# Antibody substitutions against a bacterial stress-response A/B barrel domain-containing protein

Target sequence: MIKHLVLFQFKEPKLKALDEAAAQLKALLGVVPSLRSMEVGVDFVKSERSMDLSLIATFDDEAGLEAYIHHPAHQEVATFIKAHALLSKACDYQF

Starting antibody Fv, numbered sequentially along each chain: VH: EVQLVESGGGLVQPGGSLRLSCAASGFTLDNNFMSWVRQAPGKGPEWVANIIVSSDKPHYVDSVKGRFTISRDNAKNSLYLQMNSLRAEDTAVYYCARQDQDTFAFEYWGQGTLVTVSS VL: DIQMTQSPSSLSASVGDRVTVTCRASEFVYNYVNWYQQKPGKAPKVLIYAANNLQSGVPSRFSGSGSGTDFTLTISSLQPEDFATYYCQQNWGLPWTFGQGTKLEIK

Modelled complex:
């Protein structure tokens, strides 16, 4: 199985944008056929090294991850996040 | 044994309302992807609405948005479709269906309930 | 919305024939296509999921192939119980959409 982890830093003002991003990401489950699970969290520590938002998604294989990346529903969420994000970092691994 | 039993269909005039029910047994709704799928006479199936446990957000085909509301009652293990402002094109057999979470196939269907919208 | 176009709309065949039904998606849907059989007065029954996987309990004479936009259901040796209407359905993008159907009739 594949785990897809992404961390995001958002532009200010960000509280509403973080809530909306989290809701849109969670709503992908049951919409994107390759997506097996989606966990989304908003950071509470808010330190210098903290990011604002995380997702952890799972897929059966790399083909499922590729399908997710190109899925229109995911691309709509990615467009929203890109409009509000300063940066993102990802880690994809087998488990 | 998984079973889905629809009820509440009937004859209604345009602009009228009906509430469809689907009683589920052999599984719990709250852990599943549930849909209403309709089929007009002589036509192929049309997916109408679903409700997905994790997001608690329903989805609708555009032609029924604002008129139909999907809901569930976990205590009664039942799915509902409230249909308002009915039109002649809503005439169909309405199926309750469980969508498999891995394949997204409609694996279990009820026998259907007929809705006729006619003057 | 993703349109699913089936060909042919109807087909006459004899028991023992090899039958092929095709389905074309209006957009790229990877392998996210299912096939259903429906007999009069009954709900559809899934035969094939993810383009080419046989549903549990479905006879091995049914098979599916294709990816992207073009998909095929094949019945290798037609049996009397196979006279029905067949539908493809995409589950790539909401709304989930079905083809218009292929009616398979006895010759």
């Amino acid at each position: 199985m594949i785990k897809h982890l992404v961390l995001f830093q958002f532009k200010e003002p960000k509280l509403k944008a973080l809530d909306e991003a989290a809701a849109q990401l969670k709503a992908l489950l049951g919409v994107v056929p390759s997506l097996r699970s989606m966990e989304v969290g908003v950071d509470f520590v808010k330190s210098e090294r903290s990011m604002d938002l995380s997702l952890i998604a799972t897929f059966d294989d790399e083909a499922g991850l590729e399908a997710y990346i190109h899925h229109p529903a995911h691309q709509e969420v990615a467009t929203f996040i890109k409009a509000h994000a300063l940066l993102s970092k990802a880690c994809d691994y087998q488990f | 044994e998984v079973q889905l039993v629809e009820s509440g269909g009937g004859l209604v005039q345009p602009g009228g309302s009906l509430r469809l029910s689907c009683a589920a047994s052999g599984f719990t709704l709250d852990n599943n992807f549930m849909s209403w799928v309709r089929q007009a006479p002589g036509k192929g199936p049309e997916w109408v609405a679903n409700i997905i446990v994790s997001s608690d957000k329903p989805h609708y085909v555009d032609s029924v948005k604002g008129r139909f509301t999907i809901s569930r009652d976990n205590a009664k293990n039942s799915l509902y479709l409230q249909m308002n402002s009915l039109r002649a094109e809503d005439t169909a057999v309405y199926y309750c269906a469980r969508q498999d979470q891995d394949t997204f196939a409609f694996e279990y269907w009820g026998q259907g309930t007929l809705v006729t919208v006619s003057s | 919305d993703i349109q699913m176009t089936q060909s042919p709309s109807s087909l006459s065949a004899s028991v023992g024939d090899r039958v092929t039904v095709t389905c074309r998606a209006s957009e790229f849907v990877y392998n996210y296509v299912n096939w259903y059989q429906q007999k009069p007065g009954k709900a559809p029954k899934v035969l094939i999921y993810a383009a080419n996987n046989l549903q549990s309990g479905v006879p091995s004479r049914f098979s599916g192939s294709g990816s992207g936009t073009d998909f095929t259901l094949t019945i290798s040796s037609l049996q009397p119980e196979d006279f029905a209407t067949y539908y493809c359905q995409q589950n790539w993008g909401l709304p989930w959409t079905f083809g218009q159907g292929t009616k398979l009739e006895i010759k």

All structures and outcomes here are model predictions, so experiments might show different effects on binding.

## VH F33W

What does F33W do in CDR-H1? It is expected to enhance affinity, and this variant becomes the reference. Like phenylalanine, tryptophan lies against target Gly30, while VH Phe104 loses target Val31. Glycine leaves the backbone exposed, and a broader ring may cover it better.

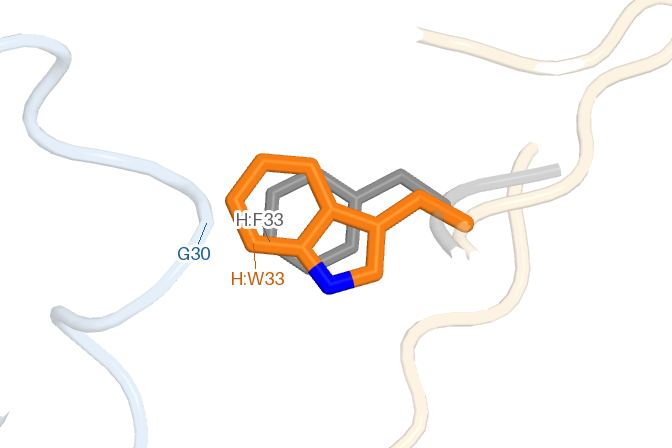
VH F33W beside target Gly30, with the old side chain gray, the new one orange and target residues blue. The close-ups each come from a single predicted structure, whose polar contacts are dashed; the description keeps to bonds found in a majority of the models.

## VL W92Q and W96F

How do W92Q and W96F fare together in CDR-L3? The variant ranks far lower and is dropped. In the reference, Trp92 rests against target Pro33, Ala67, His71 and Pro72, with a backbone hydrogen bond to His71, and Trp96 meets target Val31. The variant cannot be placed reliably, perhaps because it gives up so much aromatic surface.

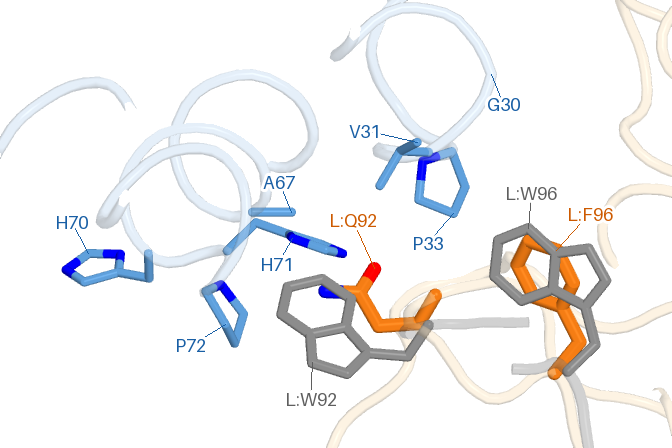
VL W92Q and W96F with target Gly30, Val31, Pro33, Ala67 and His70 to Pro72.

## VH H59L and VL Y32F

What about H59L in CDR-H2 with Y32F in CDR-L1? The pair is computed to be unfavorable. Leu59, like histidine, only grazes the target. Phe32 keeps target Pro33 and adds Ser34 and Ala67. Elsewhere, VH Phe104 and VL Trp92 gain contacts, while VL Trp96 loses target Val31. These changes do not readily explain the decline.

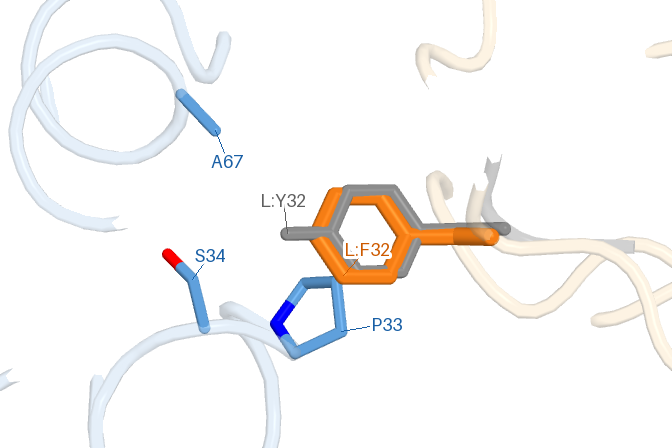
VL Y32F with target Pro33, Ser34 and Ala67.

## VL N91R

How does N91R in CDR-L3 compare? It is expected to reduce affinity. Both side chains merely brush target Pro33, and VL Trp96 loses target Val31. A long, charged residue may fit poorly beside this nonpolar patch.

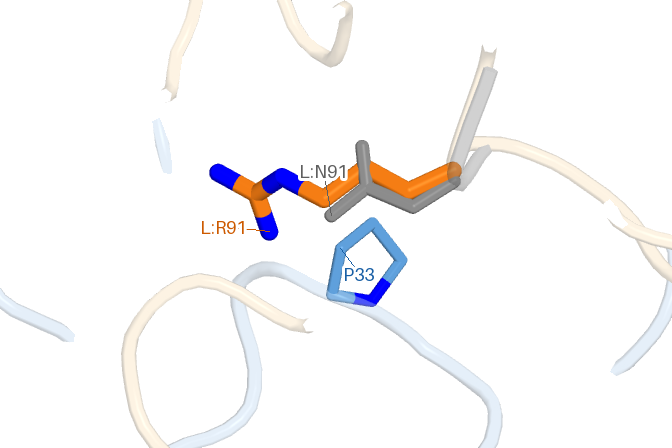
VL N91R near target Pro33.

## VH I52G, VH F104P and VL Y32F

What follows from I52G in CDR-H2, F104P in CDR-H3 and Y32F in CDR-L1? The combination ranks much lower. Gly52 loses isoleucine's contact with target Gly30, and Pro104 keeps Pro33 but gives up Gly30 and Val32. Although Phe32 again reaches further, the antibody shifts: VH Asp102 loses its backbone hydrogen bond to target Arg36, and VL Trp92 leaves Pro33. The smaller VH side chains probably leave this loop poorly supported.

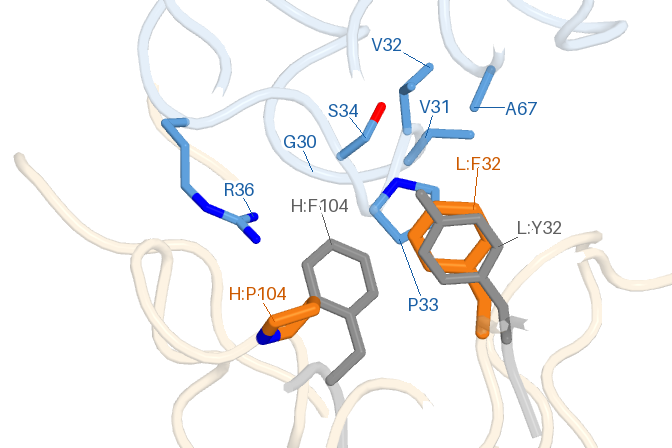
VL Y32F and VH F104P with target Gly30 to Ser34, Arg36 and Ala67.

## VH S54Q

Does S54Q in CDR-H2 make a difference? Predicted affinity is essentially unchanged, so the reference keeps serine. The longer glutamine settles against target Leu29, which serine only skims, but that contact brings no evident gain.

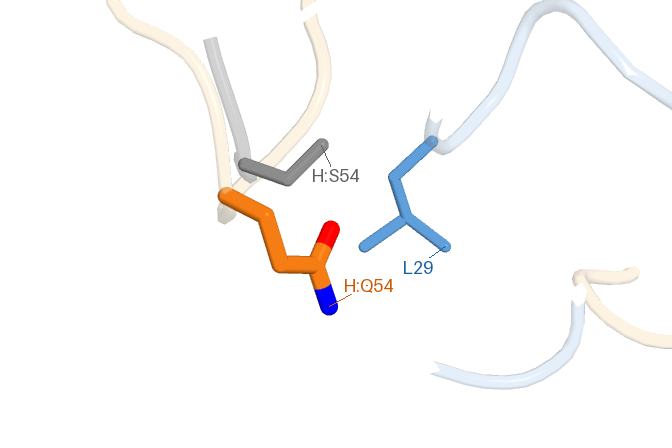
VH S54Q beside target Leu29.

## VH F104I, VL Y32L and VL L94I

What happens with F104I in CDR-H3, Y32L in CDR-L1 and L94I in CDR-L3? Together they are computed to be highly unfavorable. The original residues jointly cover target Gly30 through Pro33, and the variant has no dependable binding position. All the replacements are hydrophobic, which suggests that shape matters as well as nonpolar character.

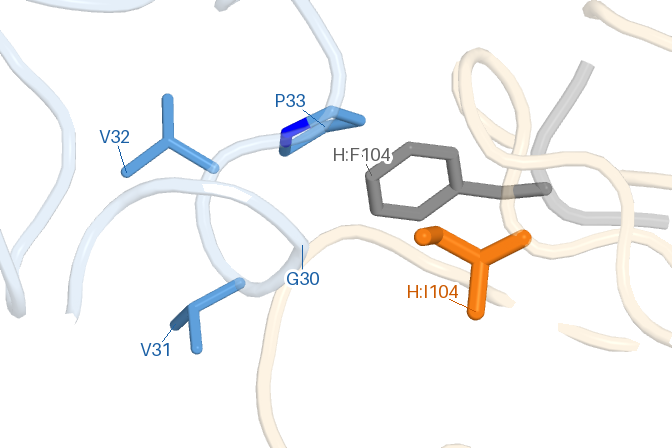
VH F104I, laid onto the earlier design's pose, with target Gly30 to Pro33.

## VL W92I and L94W

What is the effect of W92I with L94W in CDR-L3? This variant ranks far below the reference. It removes the ring that spans target Pro33, Ala67, His71 and Pro72, and adds bulk where leucine meets target Val31. Its placement is uncertain, and either substitution could be responsible.

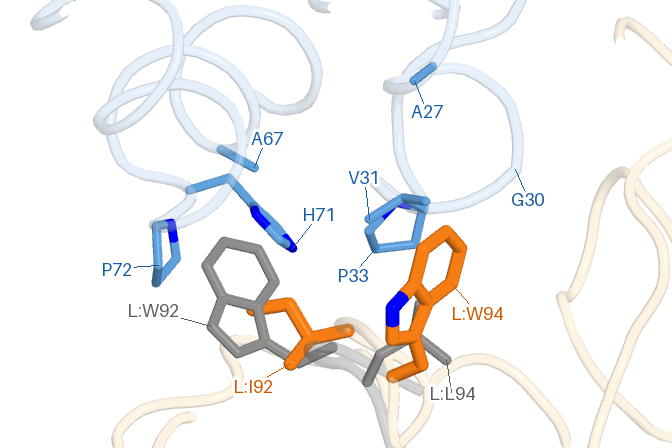
VL W92I and L94W, laid onto the earlier design's pose, with target Ala27, Gly30, Val31, Pro33, Ala67, His71 and Pro72.

## VH Q99L, VH D102E and VL N91A

How do Q99L and D102E in CDR-H3 combine with N91A in CDR-L3? They are expected to enhance affinity, and all three enter the reference. Glu102 keeps the backbone hydrogen bond to target Arg36 but loses aspartate's salt bridge. Position 99 has no lasting target contact before or after, and Ala91 still just brushes target Pro33.

Elsewhere, VH Trp33 gains target Leu29, VH Phe104 regains Val31 and VL Trp92 reaches His70, while VL Trp96 loses Val31. The benefit may come indirectly from how the loops settle, and no single substitution can be credited.

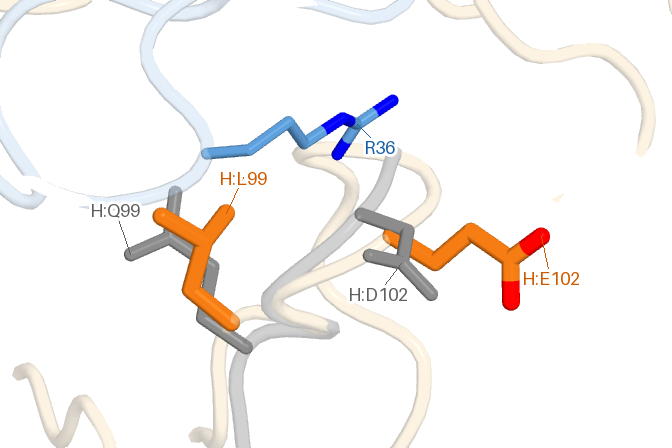
VH D102E and Q99L with target Arg36.

## VH I52Q and VL G93A

What do I52Q in CDR-H2 and G93A in CDR-L3 bring? The pair ranks higher and is carried forward as the reference. Gln52 preserves the contact with target Gly30 and adds a hydrogen bond to its backbone, a natural partner for an amide. Ala93 lightly touches target Pro72 as well as His71, and may stiffen its loop. Either or both could contribute.

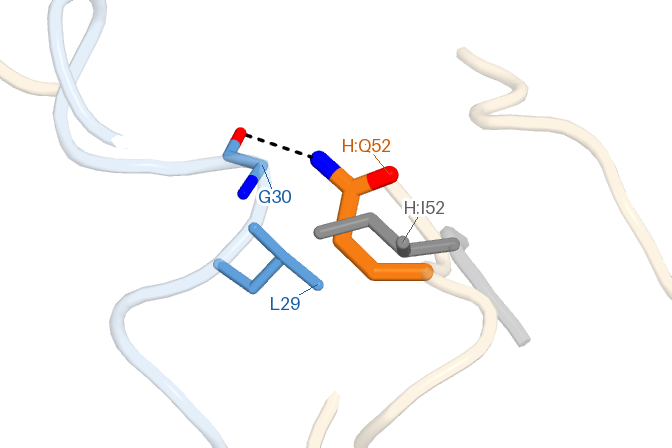
VH I52Q with target Leu29 and Gly30.

## VL Y30T

What does Y30T do in CDR-L1? It is expected to reduce affinity. Tyrosine leans on Ala67 in a target helix, whereas threonine makes no steady contact, probably because it is too short. VL Tyr32 picks up target Ser34, but VL Trp92 loses His70.

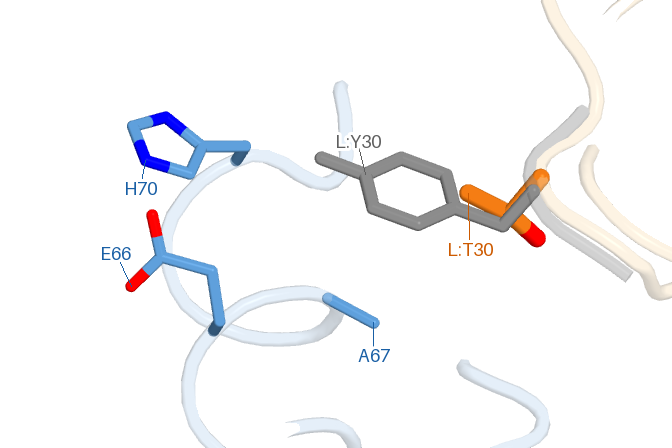
VL Y30T with target Glu66, Ala67 and His70.

## VL W92D

How does W92D fare in CDR-L3? It is computed to be strongly unfavorable. Tryptophan covers target Pro33, Ala67 and His70 through Pro72, and with aspartate the complex cannot be modelled with confidence. This lone substitution suggests that a small, charged side chain cannot stand in for the broad ring.

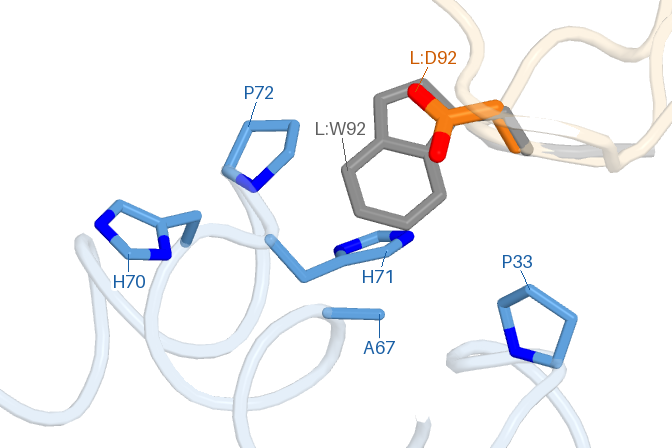
VL W92D, laid onto the earlier design's pose, with target Pro33, Ala67 and His70 to Pro72.

## VH S54N and VL W92M

What about S54N in CDR-H2 with W92M in CDR-L3? The variant ranks far lower. In the current reference, Ser54 touches target Leu29 and hydrogen-bonds to the Lys26 backbone, and asparagine does neither. Met92 keeps the contact and backbone hydrogen bond with target His71 but loses Pro33, Ala67, His70 and Pro72. Both losses plausibly matter.

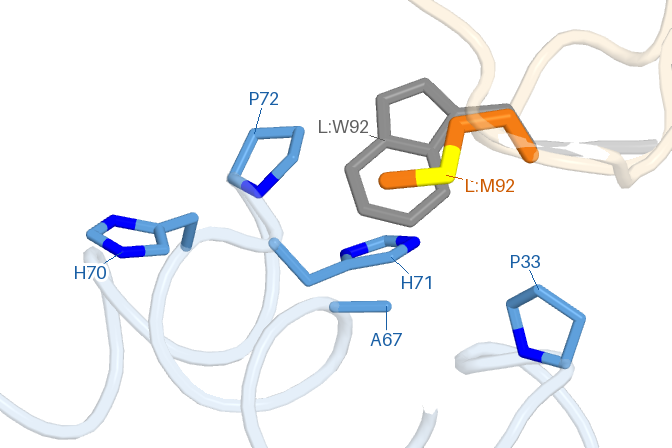
VL W92M with target Pro33, Ala67 and His70 to Pro72.

## VH W33L, S54Q and F104S

What comes of W33L, S54Q and F104S, one in each VH CDR? They are expected to reduce affinity sharply. Leu33 keeps target Gly30 but loses Leu29, and Ser104 only grazes Pro33 where phenylalanine covered Gly30 through Pro33. Gln54 touches target Lys26 and Leu29 and moves its hydrogen bond to the Met38 backbone, while VH Gln101 bonds to the Arg36 backbone. The new polar contacts apparently cannot make up for the missing rings.

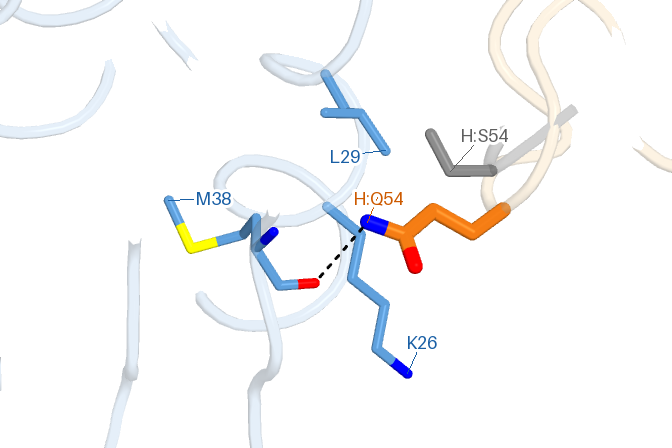
VH S54Q with target Lys26, Leu29 and Met38.

## VH S54Q, VH E102W and VL Y32V

How do S54Q in CDR-H2, E102W in CDR-H3 and Y32V in CDR-L1 compare? The set is computed to be very unfavorable. Gln54 touches target Lys26 and Leu29 but lacks serine's hydrogen bond. Trp102 keeps its backbone bond and lies against target Arg36, and Val32 still meets Pro33. VH Trp33 gains a bond to the target Leu29 backbone, while VL Trp92 loses His70. The contacts leave so large a drop unexplained.

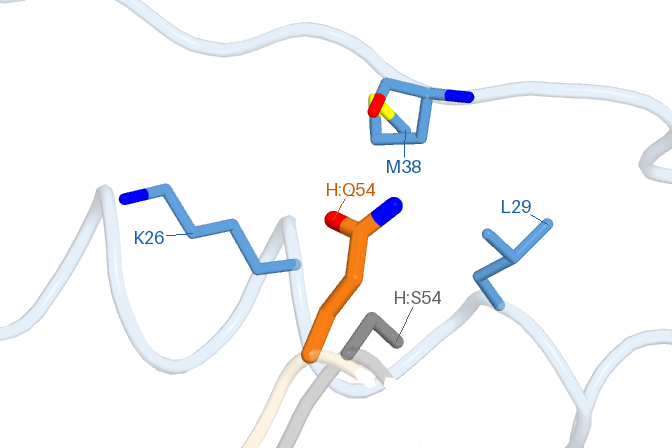
VH S54Q shown with target Lys26, Leu29 and Met38.

## VH E102Y, VL Y30F and VL Y32W

What happens when E102Y in CDR-H3 joins Y30F and Y32W in CDR-L1? This variant ranks much lower. Each new ring keeps the old contacts and extends them: Tyr102 rests on target Arg36, Phe30 adds His70, and Trp32 adds Ser34. VH Phe104, however, loses target Val32. Crowding or the loss of negative charge near Arg36 might contribute, but the cause is unclear.

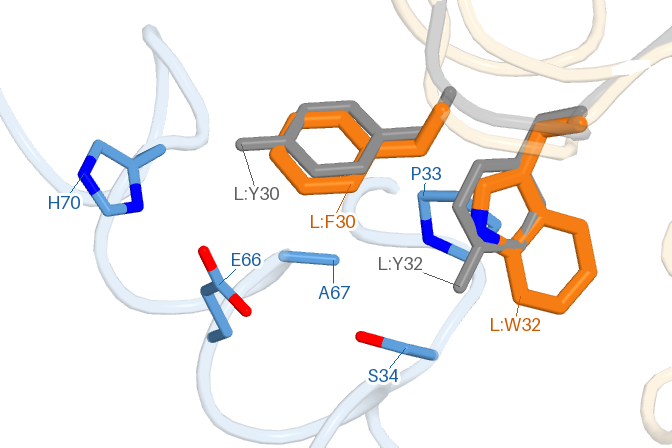
VL Y30F and Y32W with target Pro33, Ser34, Glu66, Ala67 and His70.

## VH E102P, VH F104L and VL L94W

What results from E102P and F104L in CDR-H3 with L94W in CDR-L3? A large loss of affinity is predicted. Pro102, which has no backbone NH, loses the hydrogen bond to target Arg36. Leu104 retains only target Pro33, while Trp94 meets Val31 as leucine did. VH Ser54 also loses its bond to target Lys26, VH Ser55 leaves Ala27, and VL Trp92 leaves His70, suggesting a widespread loosening.

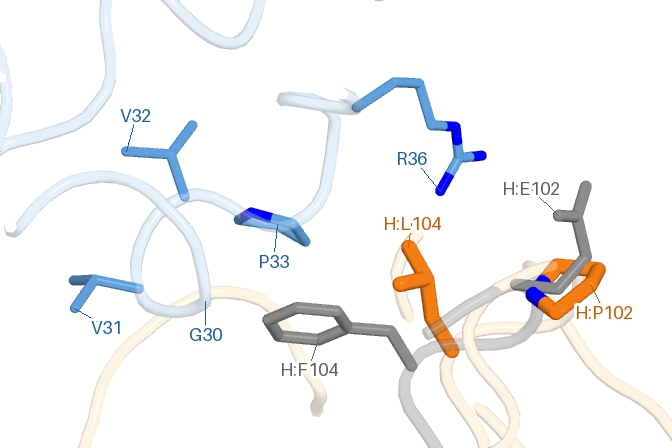
VH F104L and E102P with target Gly30 to Pro33 and Arg36.

## VL Y30R

What does Y30R do in CDR-L1? It is computed to be strongly unfavorable. Arginine keeps the contact with target Ala67 and forms a salt bridge with Glu66, while VL Trp92 loses His70. As with threonine, the missing ring may be the problem, though the contacts do not account for the size of the decline.

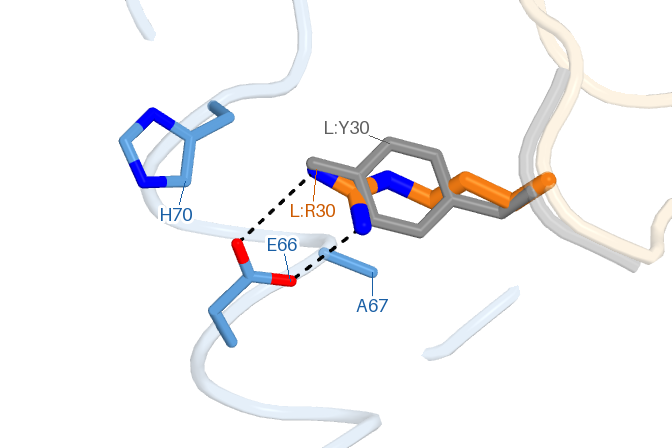
VL Y30R with target Glu66, Ala67 and His70.

## The resulting design

The best design carries VH F33W, I52Q, Q99L and D102E with VL N91A and G93A. It ranks far higher than the starting antibody, and its interface is predicted with confidence.

Final sequences: VH: EVQLVESGGGLVQPGGSLRLSCAASGFTLDNNWMSWVRQAPGKGPEWVANIQVSSDKPHYVDSVKGRFTISRDNAKNSLYLQMNSLRAEDTAVYYCARLDQETFAFEYWGQGTLVTVSS VL: DIQMTQSPSSLSASVGDRVTVTCRASEFVYNYVNWYQQKPGKAPKVLIYAANNLQSGVPSRFSGSGSGTDFTLTISSLQPEDFATYYCQQAWALPWTFGQGTKLEIK

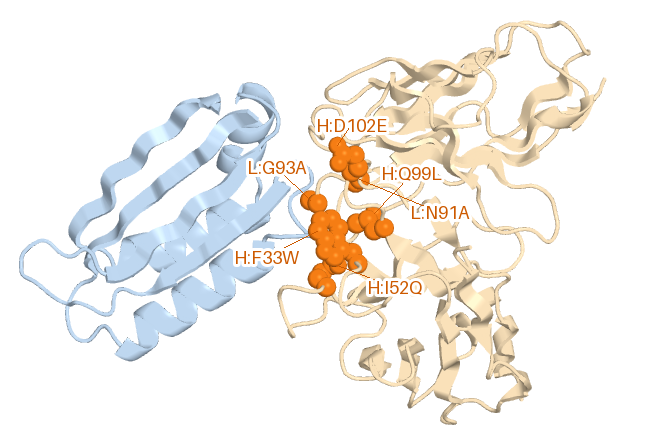
The whole final complex, with the target pale blue, the antibody pale orange and side chains that differ from the start as orange spheres.

## What this target wants

The predictions favor broad rings over the target loop from Leu29 to Pro33 and the nearby patch formed by Ala67 and His70 through Pro72. VL Trp92 spans both regions, VH Phe104 covers Gly30 through Pro33, and VH Trp33 covers Leu29 and Gly30. Every variant replacing Trp92 or Phe104 ranks far lower, although most carry other substitutions too. VL Tyr30 against Ala67, Tyr32 against Pro33 and Leu94 against Val31 complete the packing.

Around this core, the favored design makes hydrogen bonds from VH Gln52 and Ser54 to the target backbone at Gly30 and Lys26, and backbone bonds from VH Gln101 and Glu102 to target Arg36. It also has small alanines at VL 91 and 93 and leucine at VH 99, each introduced only in combination.

The predictions argue against shrinking the central rings, placing arginine at VL 30 or 91, and, less certainly, using proline or an aromatic residue at VH 102. Extra contacts alone are a poor guide: a variant that gains a salt bridge ranks far lower, while one that gives up a salt bridge ranks higher.